Mutations in a minibinder directed at a Photorhabdus DUF695 protein

The target is a DUF695 domain-containing protein from Photorhabdus.

Target sequence: MIKYHSLKNKTIGGIGKVSSYDIEFTFNSKKPQTFQLVFFPLTDDIVGAERIAEIYDVNPNILFAVSIIFFDQAYESIPIDELNGRTPFDKIDKTVHYNRNENNYFFNVLISYILDYIEESKVHYLYFSGYSDSHKRTYERLLQKVQSRLILEYEDLGGGDYVVKTCYSNQEEGNSG

Starting binder sequence: MKSEKEKYYEKIAKESKKQAKERLKTLLKEGKLENYESTSDVVFATKTKLGISTILLKDLFQIYAEVILEARQ

Co-folded model of the target and the binder:
Amino acid sequence: MIKYHSLKNKTIGGIGKVSSYDIEFTFNSKKPQTFQLVFFPLTDDIVGAERIAEIYDVNPNILFAVSIIFFDQAYESIPIDELNGRTPFDKIDKTVHYNRNENNYFFNVLISYILDYIEESKVHYLYFSGYSDSHKRTYERLLQKVQSRLILEYEDLGGGDYVVKTCYSNQEEGNSG
Amino acid sequence: MKSEKEKYYEKIAKESKKQAKERLKTLLKEGKLENYESTSDVVFATKTKLGISTILLKDLFQIYAEVILEARQ
Repeated sequence: MIKYHSLKNKTIGGIGKVSSYDIEFTFNSKKPQTFQLVFFPLTDDIVGAERIAEIYDVNPNILFAVSIIFFDQAYESIPIDELNGRTPFDKIDKTVHYNRNENNYFFNVLISYILDYIEESKVHYLYFSGYSDSHKRTYERLLQKVQSRLILEYEDLGGGDYVVKTCYSNQEEGNSG
Repeated sequence: MKSEKEKYYEKIAKESKKQAKERLKTLLKEGKLENYESTSDVVFATKTKLGISTILLKDLFQIYAEVILEARQ
């Protein structure tokens, strides 16, 4: 089995607040590319927290949710005076392009890390923020491909945002006895 | 056109951006930005420290660049 990725760094800024994973992909004959997958407590995101609370009729003060944020680290190599207003969420011209098989591998790795996080953290909701058209397409494809008992449902909130309800969420209806 | 809730979020977002910019300027002036390994680390730390939930990460990255560039003038 050939493995095309590795976990290059796992940073927990402020321990227990943010989980950040640097995932490097090294496909044949292509430059390595590193992406960050970040799980950010939704208690620091009142808009997302209130949207989940309204949709699922839960008390936002006890909401157990995280935002998922994903981006390419390539922007860190661009001199700041050459960014021209770009952020990590914007397309960077010199990124490596993946073929269909490489993209499938990439999404499966992402899904695997997200599912592992859900199982370990027991988080009730995940909030996906689509900062760009690229993020929208990525999250939509990721959510359409995922098949796991850990995911009860997901909803397209419009504007590129999605919410995922895990099997650990509000359990008044889900338990017998 | 805009709901009262949307107007409230816009007001909070403006104040959050002001507070973020002031905090980043302070960290730069005190030489504390060098304690972080990357721009993303500074941005994540700033968002969690402020506890203000309406500011977008992309806006924080832009504010960070503004602070650095303004300091070079």

All structures and binding outcomes here are computational predictions, and none comes from an assay.

Step 1 introduces I55->Y in helix 3 of the binder, where the isoleucine makes no steady target contact. With this mutation, predicted affinity rises. Y55 rests against target V47, and binder S53 and T54 gain hydrogen bonds to target D45, although S53 loses a backbone bond to target I46. The larger ring probably reaches surface that isoleucine cannot. The variant becomes the parent, the best design so far, on which further mutations are made.

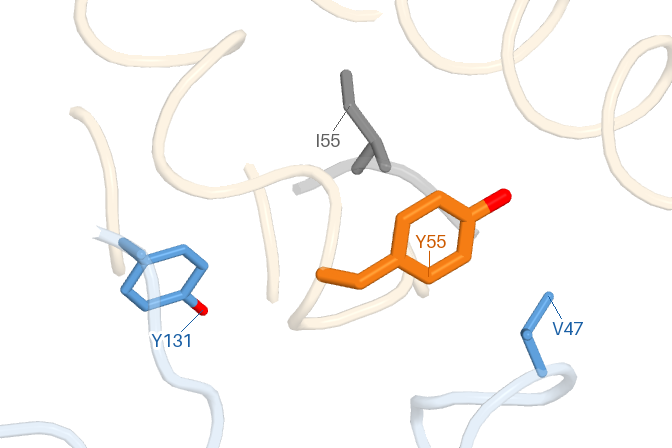
I55->Y near target V47 and Y131, with the old binder superposed on the new pose, the old side chain gray, the new one orange and target residues blue. In every panel, a dashed line is a polar contact in that particular model; some don't hold up in repeat predictions, and the text doesn't count them.

Step 2 combines K5->Q and F61->K. Binder K5, in helix 1, forms a salt bridge with target E54, while F61, in helix 3, lies among target Y75, T87, P88 and F89. The pair leaves the predicted hold far looser than the parent's. No reliable placement emerges, plausibly because a charge replaces a ring in a largely nonpolar site. The parent is kept.

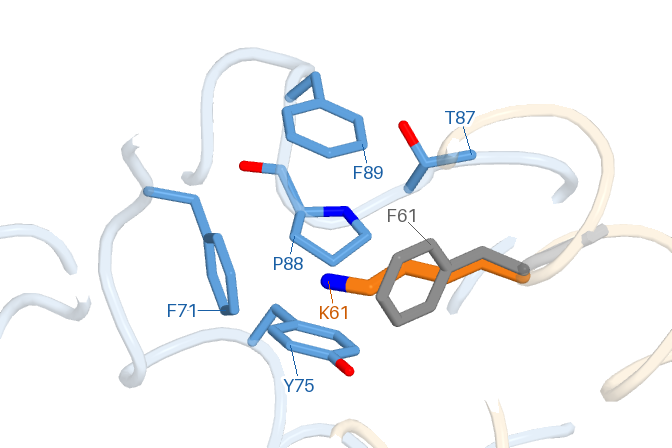
F61->K, overlaid on the parent pose, with target Y75, T87, P88 and F89.

Step 3 makes S40->K, K58->I and L69->K. Binder S40, in helix 2, touches target F71 and hydrogen-bonds to Q36 and E76. In helix 3, K58 meets target T87, F89 and D90, and L69 meets target D81. This variant is expected to bind far less tightly than the parent and is dropped. Its pose is uncertain, but crowding at position 40 or loss of the salt bridge to target D90 could contribute.

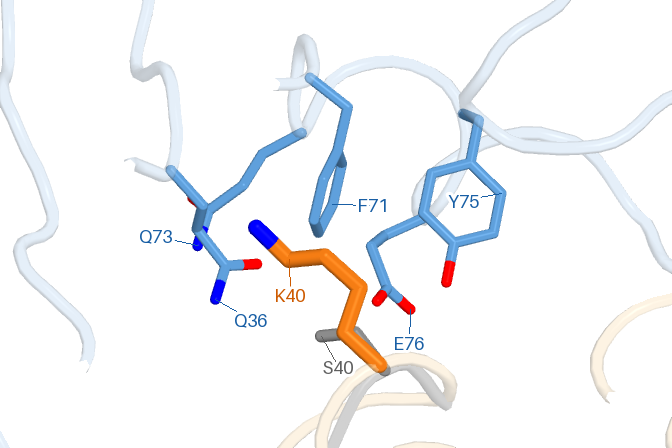
S40->K, overlaid on the parent pose, with target Q36, F71 and E76.

Step 4 brings together E37->I, F61->R and Y64->F. Binder loop residue E37 grazes target K10, F61 occupies the site around target Y75 and F89, and Y64 leans on target I80. With these mutations, predicted affinity falls sharply, and the parent stands. The binder cannot be placed with confidence. A positive charge at position 61 is again a suspect, though its effect is not isolated.

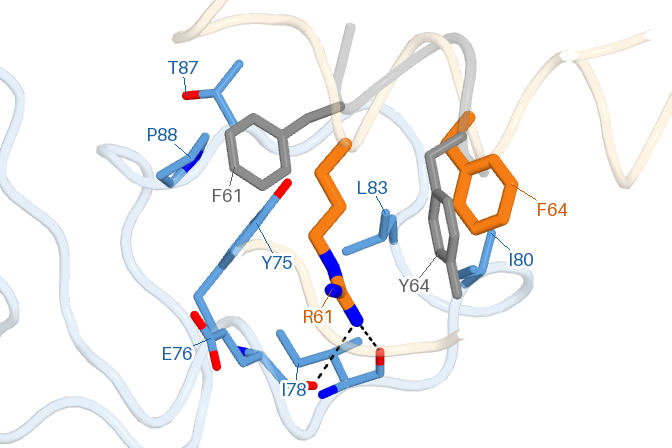
F61->R and Y64->F with target Y75, I80, T87 and P88.

Step 5 pairs T39->R in helix 2 with A65->E in helix 3. Binder T39 touches target Y75 and hydrogen-bonds to E76, while A65 touches target I80. The mutations tighten the modelled hold, and both are carried forward. R39 adds a salt bridge to target E76 and hydrogen bonds to the target backbone at Y75 and I78. E65 reaches target L83 and the backbone of N84 and G85. Both longer side chains seem to exploit exposed backbone groups, so neither can be credited alone.

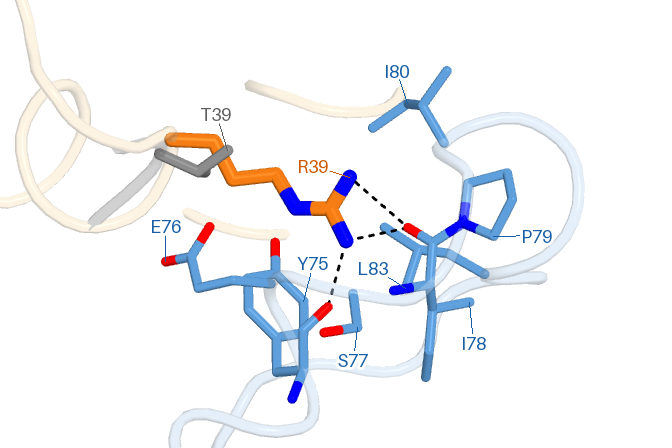
T39->R with target Y75, E76, I78 and I80.

Step 6 makes Y9->F, F44->Y and L69->M. Binder Y9, in helix 1, touches target V47 and hydrogen-bonds to E50. F44, in helix 2, covers target I12, V38, F40 and F71, and L69 meets target D81. The variant is predicted to bind less tightly than the parent and is discarded. F9 loses the hydrogen bond, Y44 keeps the same neighbors, and M69 adds target I80. Removing a bonded hydroxyl or adding one to a nonpolar patch could explain the decline.

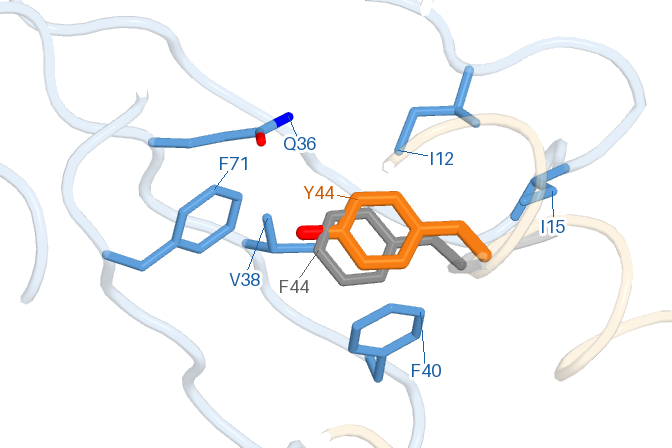
F44->Y with target I12, V38, F40 and F71.

Step 7 combines K5->R and S40->D. Binder K5 pairs with target E54, and S40 sits against target F71 while hydrogen-bonding to E76. With both changes, computed affinity drops steeply, so the parent remains. No dependable pose is found. Arginine preserves the charge at position 5, making an aspartate beside the acidic target E76 the likelier cause.

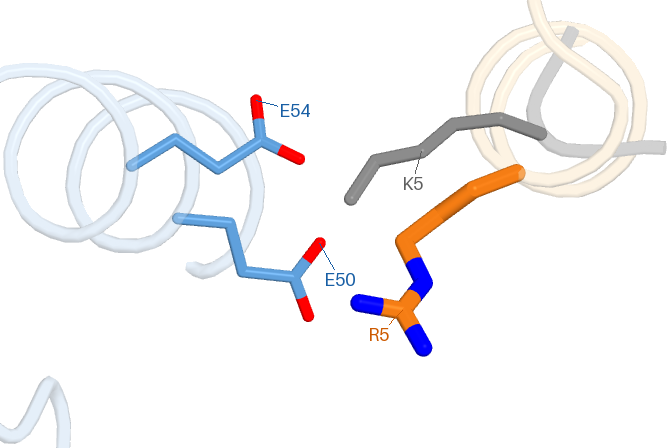
K5->R, overlaid on the parent pose, with target E50 and E54.

Step 8 introduces Q62->K in helix 3, where the glutamine touches target T87 and hydrogen-bonds to the backbone of G85. The mutation leaves the predicted hold about as it was and is not adopted. K62 retains the contact but loses the bond, while binder D41 gains one to target Q36. The bond to target G85 thus appears dispensable, or its loss is offset.

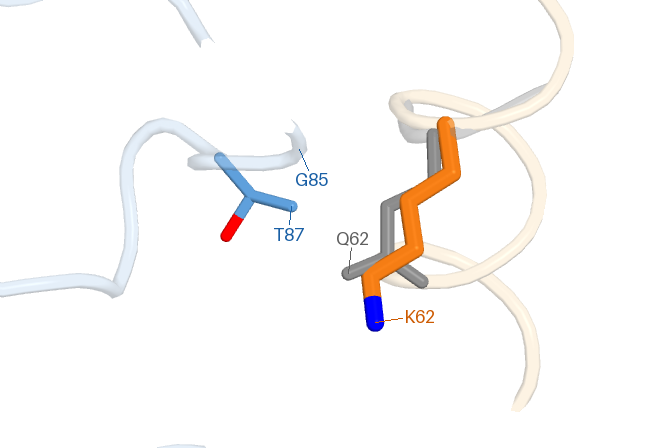
Q62->K with target G85 and T87.

Step 9 makes S40->E, F44->Y and E65->M. Binder S40 adjoins target F71 and E76, F44 covers the patch around target V38, and E65 bonds to the target backbone at N84 and G85. This variant is expected to bind much more weakly than the parent, which is retained. Its placement is unresolved. Position 40 again brings an acid toward target E76, and methionine cannot replace the glutamate's hydrogen bonds, so several changes may contribute.

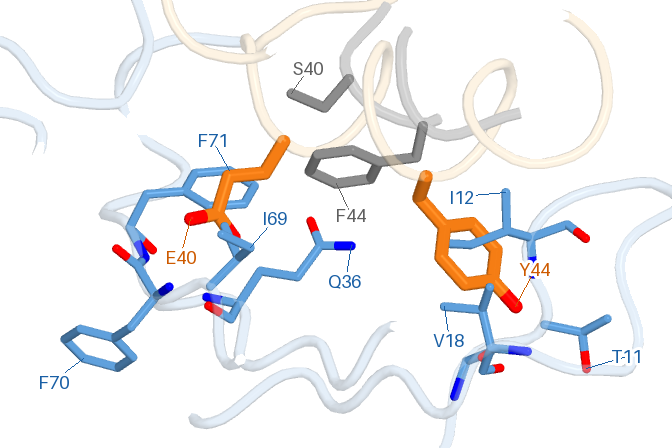
F44->Y and S40->E, overlaid on the parent pose, with target I12, Q36, I69 and F71.

Step 10 combines F44->V, L57->V and F61->R. Binder F44 contacts target I12, V38, F40 and F71, L57 in helix 3 contacts target I69, F89 and Y131, and F61 contacts target Y75 and T87 through F89. With these mutations, predicted affinity falls far below the parent's, and none is kept. No trustworthy pose results. Shrinking two hydrophobic side chains and charging a third probably dismantles the nonpolar center of the interface.

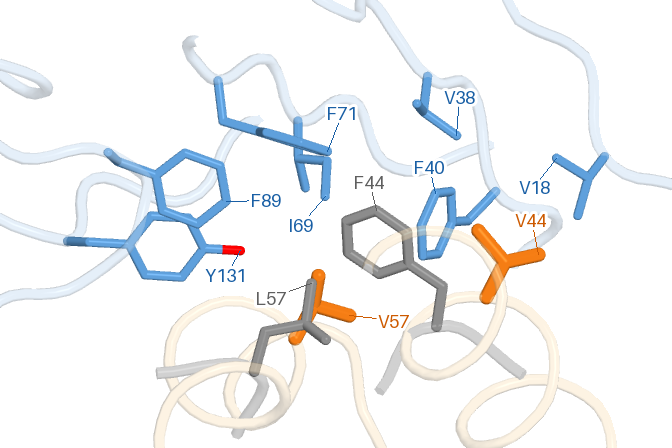
F44->V and L57->V with target V38, F40, I69, F71, F89 and Y131.

Step 11 makes K5->R and A13->F in helix 1 and T48->K in helix 2. Binder K5 pairs with target E54, A13 has no steady contact, and T48 touches target I15. Together they leave the modelled hold tighter, and the variant becomes the parent. R5 keeps the salt bridge, F13 reaches target V47, and K48 lies along target I15 and F40 while pairing with D44. Binder Y55 gains hydrogen bonds to target R51 and Y127, and T54 trades one with target D45 for one with Y131. Broader nonpolar coverage may underlie the gain.

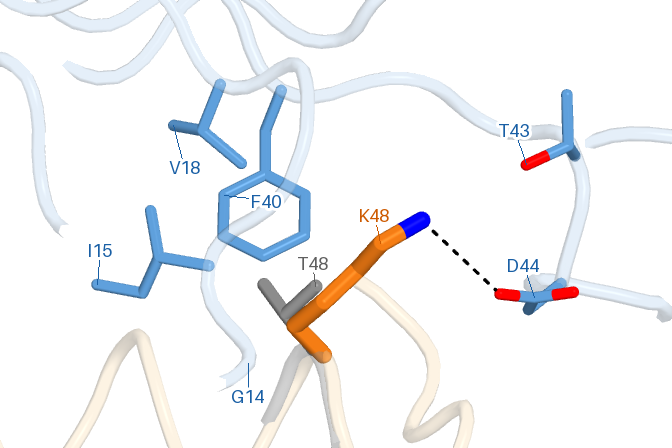
T48->K with target I15, F40 and D44.

Step 12 pairs F13->L with K58->E. Binder F13 touches target V47, while K58 runs along target T87, F89 and Y131, bonding to the Y131 backbone and pairing with D90. The variant is predicted to bind far less tightly, and the parent stays. No pose is well defined. Charge reversal beside target D90 is a plausible cause, although the smaller residue at position 13 may also matter.

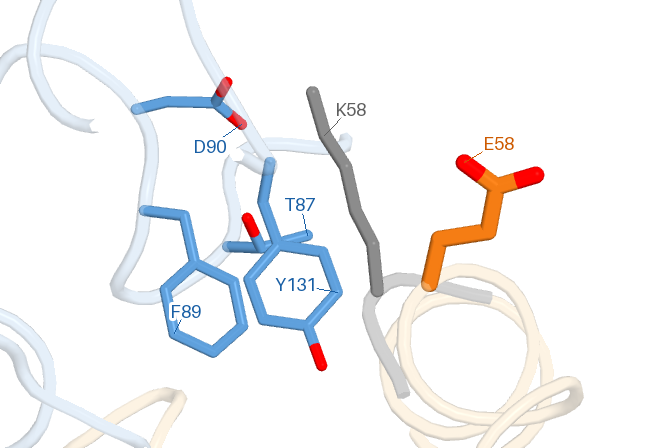
K58->E, overlaid on the parent pose, with target T87, F89, D90 and Y131.

Step 13 introduces E65->K and I68->V in helix 3. Both original residues touch target I80, and E65 also engages target L83, N84 and G85. With this pair, computed affinity falls greatly, and neither is kept. The binder adopts a different pose in which neither new residue makes steady contact. Lysine cannot accept hydrogen bonds from backbone amides as glutamate can, which may release this end of the helix.

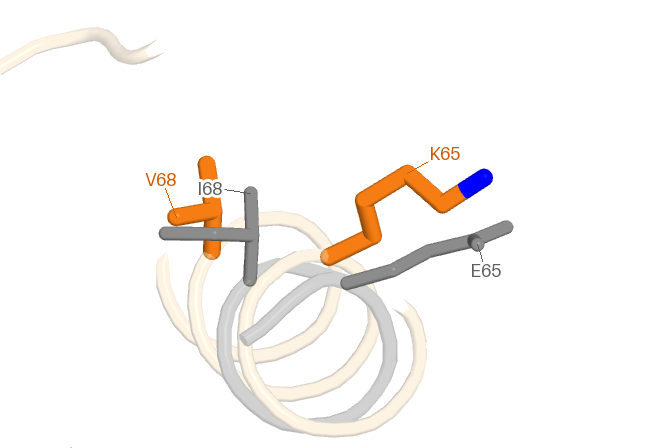
E65->K and I68->V, with the old binder superposed on the new pose and no target residue near enough to draw.

Step 14 makes R39->L, S40->Q and K47->V, all in helix 2. Binder R39 bonds to the target backbone at Y75 and I78, S40 bonds to target E76, and K47 rests on target F40. The mutations leave the predicted hold much looser, and the parent is unchanged. L39 only brushes target Y75 and I80, Q40 touches target F71 and E76 without hydrogen bonds, and V47 still meets target F40. The lost bonds at positions 39 and 40 offer the likeliest explanation.

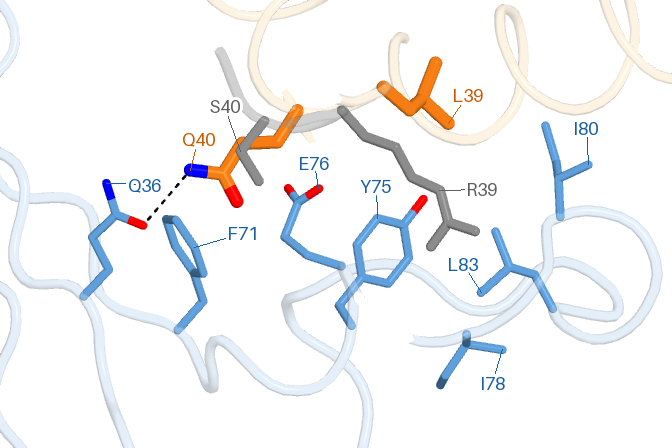
R39->L and S40->Q with target F71, Y75, E76, I78 and I80.

Step 15 introduces Q62->H, replacing the glutamine that contacts target T87 and the G85 backbone. Taken alone, this mutation is expected to weaken binding greatly, so the parent is kept. H62 preserves both contacts, but the pose shifts. Binder K48 loses target I15 and D44, and E65 loses its bond to target N84. The rigid ring may be hard to accommodate, though the local contacts do not explain so large a decline.

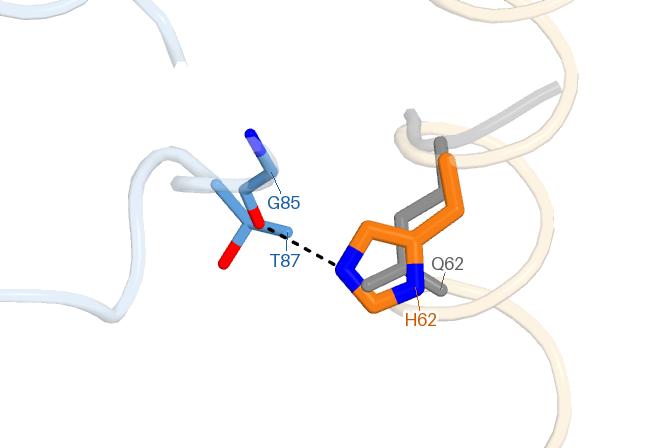
Q62->H with target G85 and T87.

Step 16 makes L57->D, at a leucine that sits against target I69, F89 and Y131. With this single mutation, predicted affinity falls sharply, and the variant is set aside. The binder has no reliable placement. Burying a carboxylate among nonpolar side chains is costly, which suggests that this position needs a hydrophobic residue.

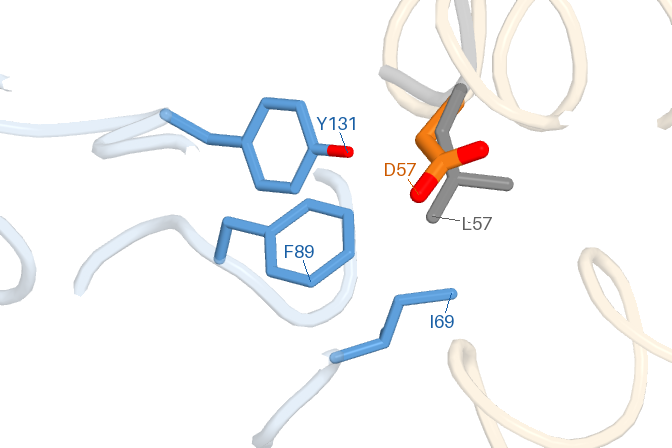
L57->D, overlaid on the parent pose, with target I69, F89 and Y131.

Step 17 combines I12->K and E65->Q. Binder I12, in helix 1, touches target V47, and E65 bonds to the target backbone at N84 and G85. The pair loosens the modelled hold and is not retained. K12 contacts target I46 instead, Q65 bonds to the target backbone at G85 and R86, and binder K48 loses its salt bridge. Reduced cover of target V47 or the missing charge at position 65 could be responsible.

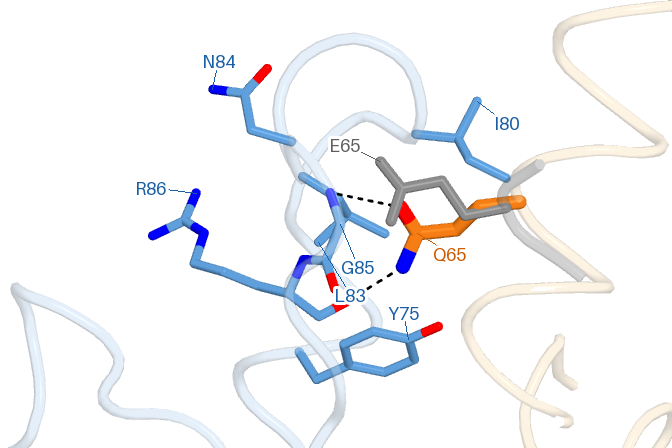
E65->Q with target I80, L83, N84, G85 and R86.

Step 18 makes the reversion R5->K, at the arginine paired with target E54. Taken alone, this variant is predicted to bind about as tightly as the parent, which stays. K5 keeps that pairing, so the gain in step 11 probably comes from A13->F, T48->K or both. The salt bridge from binder K48 to target D44 disappears without evident cost, suggesting that it contributes little.

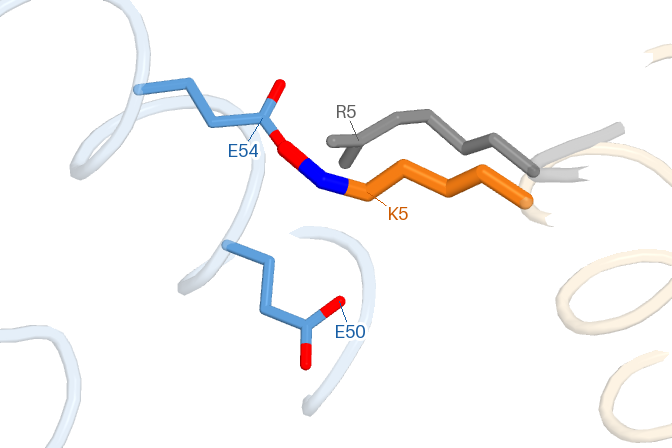
R5->K with target E50 and E54.

The best design overall comes from step 11 and is predicted to bind far more tightly than the start. It carries K5->R, A13->F, T39->R, T48->K, I55->Y and A65->E.

Final binder sequence: MKSEREKYYEKIFKESKKQAKERLKTLLKEGKLENYESRSDVVFATKKKLGISTYLLKDLFQIYEEVILEARQ

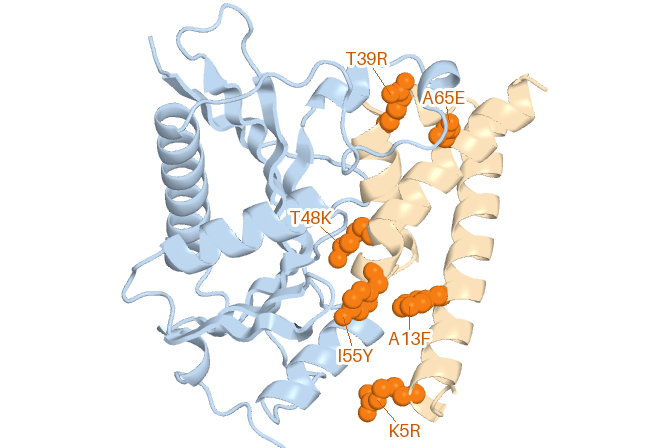
The final complex, with the target pale blue, the binder pale orange and side chains that differ from the start as orange spheres.

The predictions favor a binder with a hydrophobic center, in which F44, L57 and F61 cover the target surface formed by V38, F40, I69, F71, Y75 and F89. They also favor covering target V47 with binder Y9, I12, F13 and Y55, of which Y55 is the only gain shown by a single mutation. Around these patches, they prefer long polar side chains that reach the target backbone, as R39 and E65 do, and a small hydrogen-bonding residue at position 40. Basic binder residues face target acids, with K58 beside D90, K48 beside D44, and either lysine or arginine at position 5 beside E54.

The clearest things to avoid in the binder are aspartate at 57 and histidine at 62, although lysine is tolerated at 62. The predictions also disfavor a positive charge at 61, larger or charged residues at 40, and replacement of K58 or E65, but these lessons rest on variants that carry several mutations at once.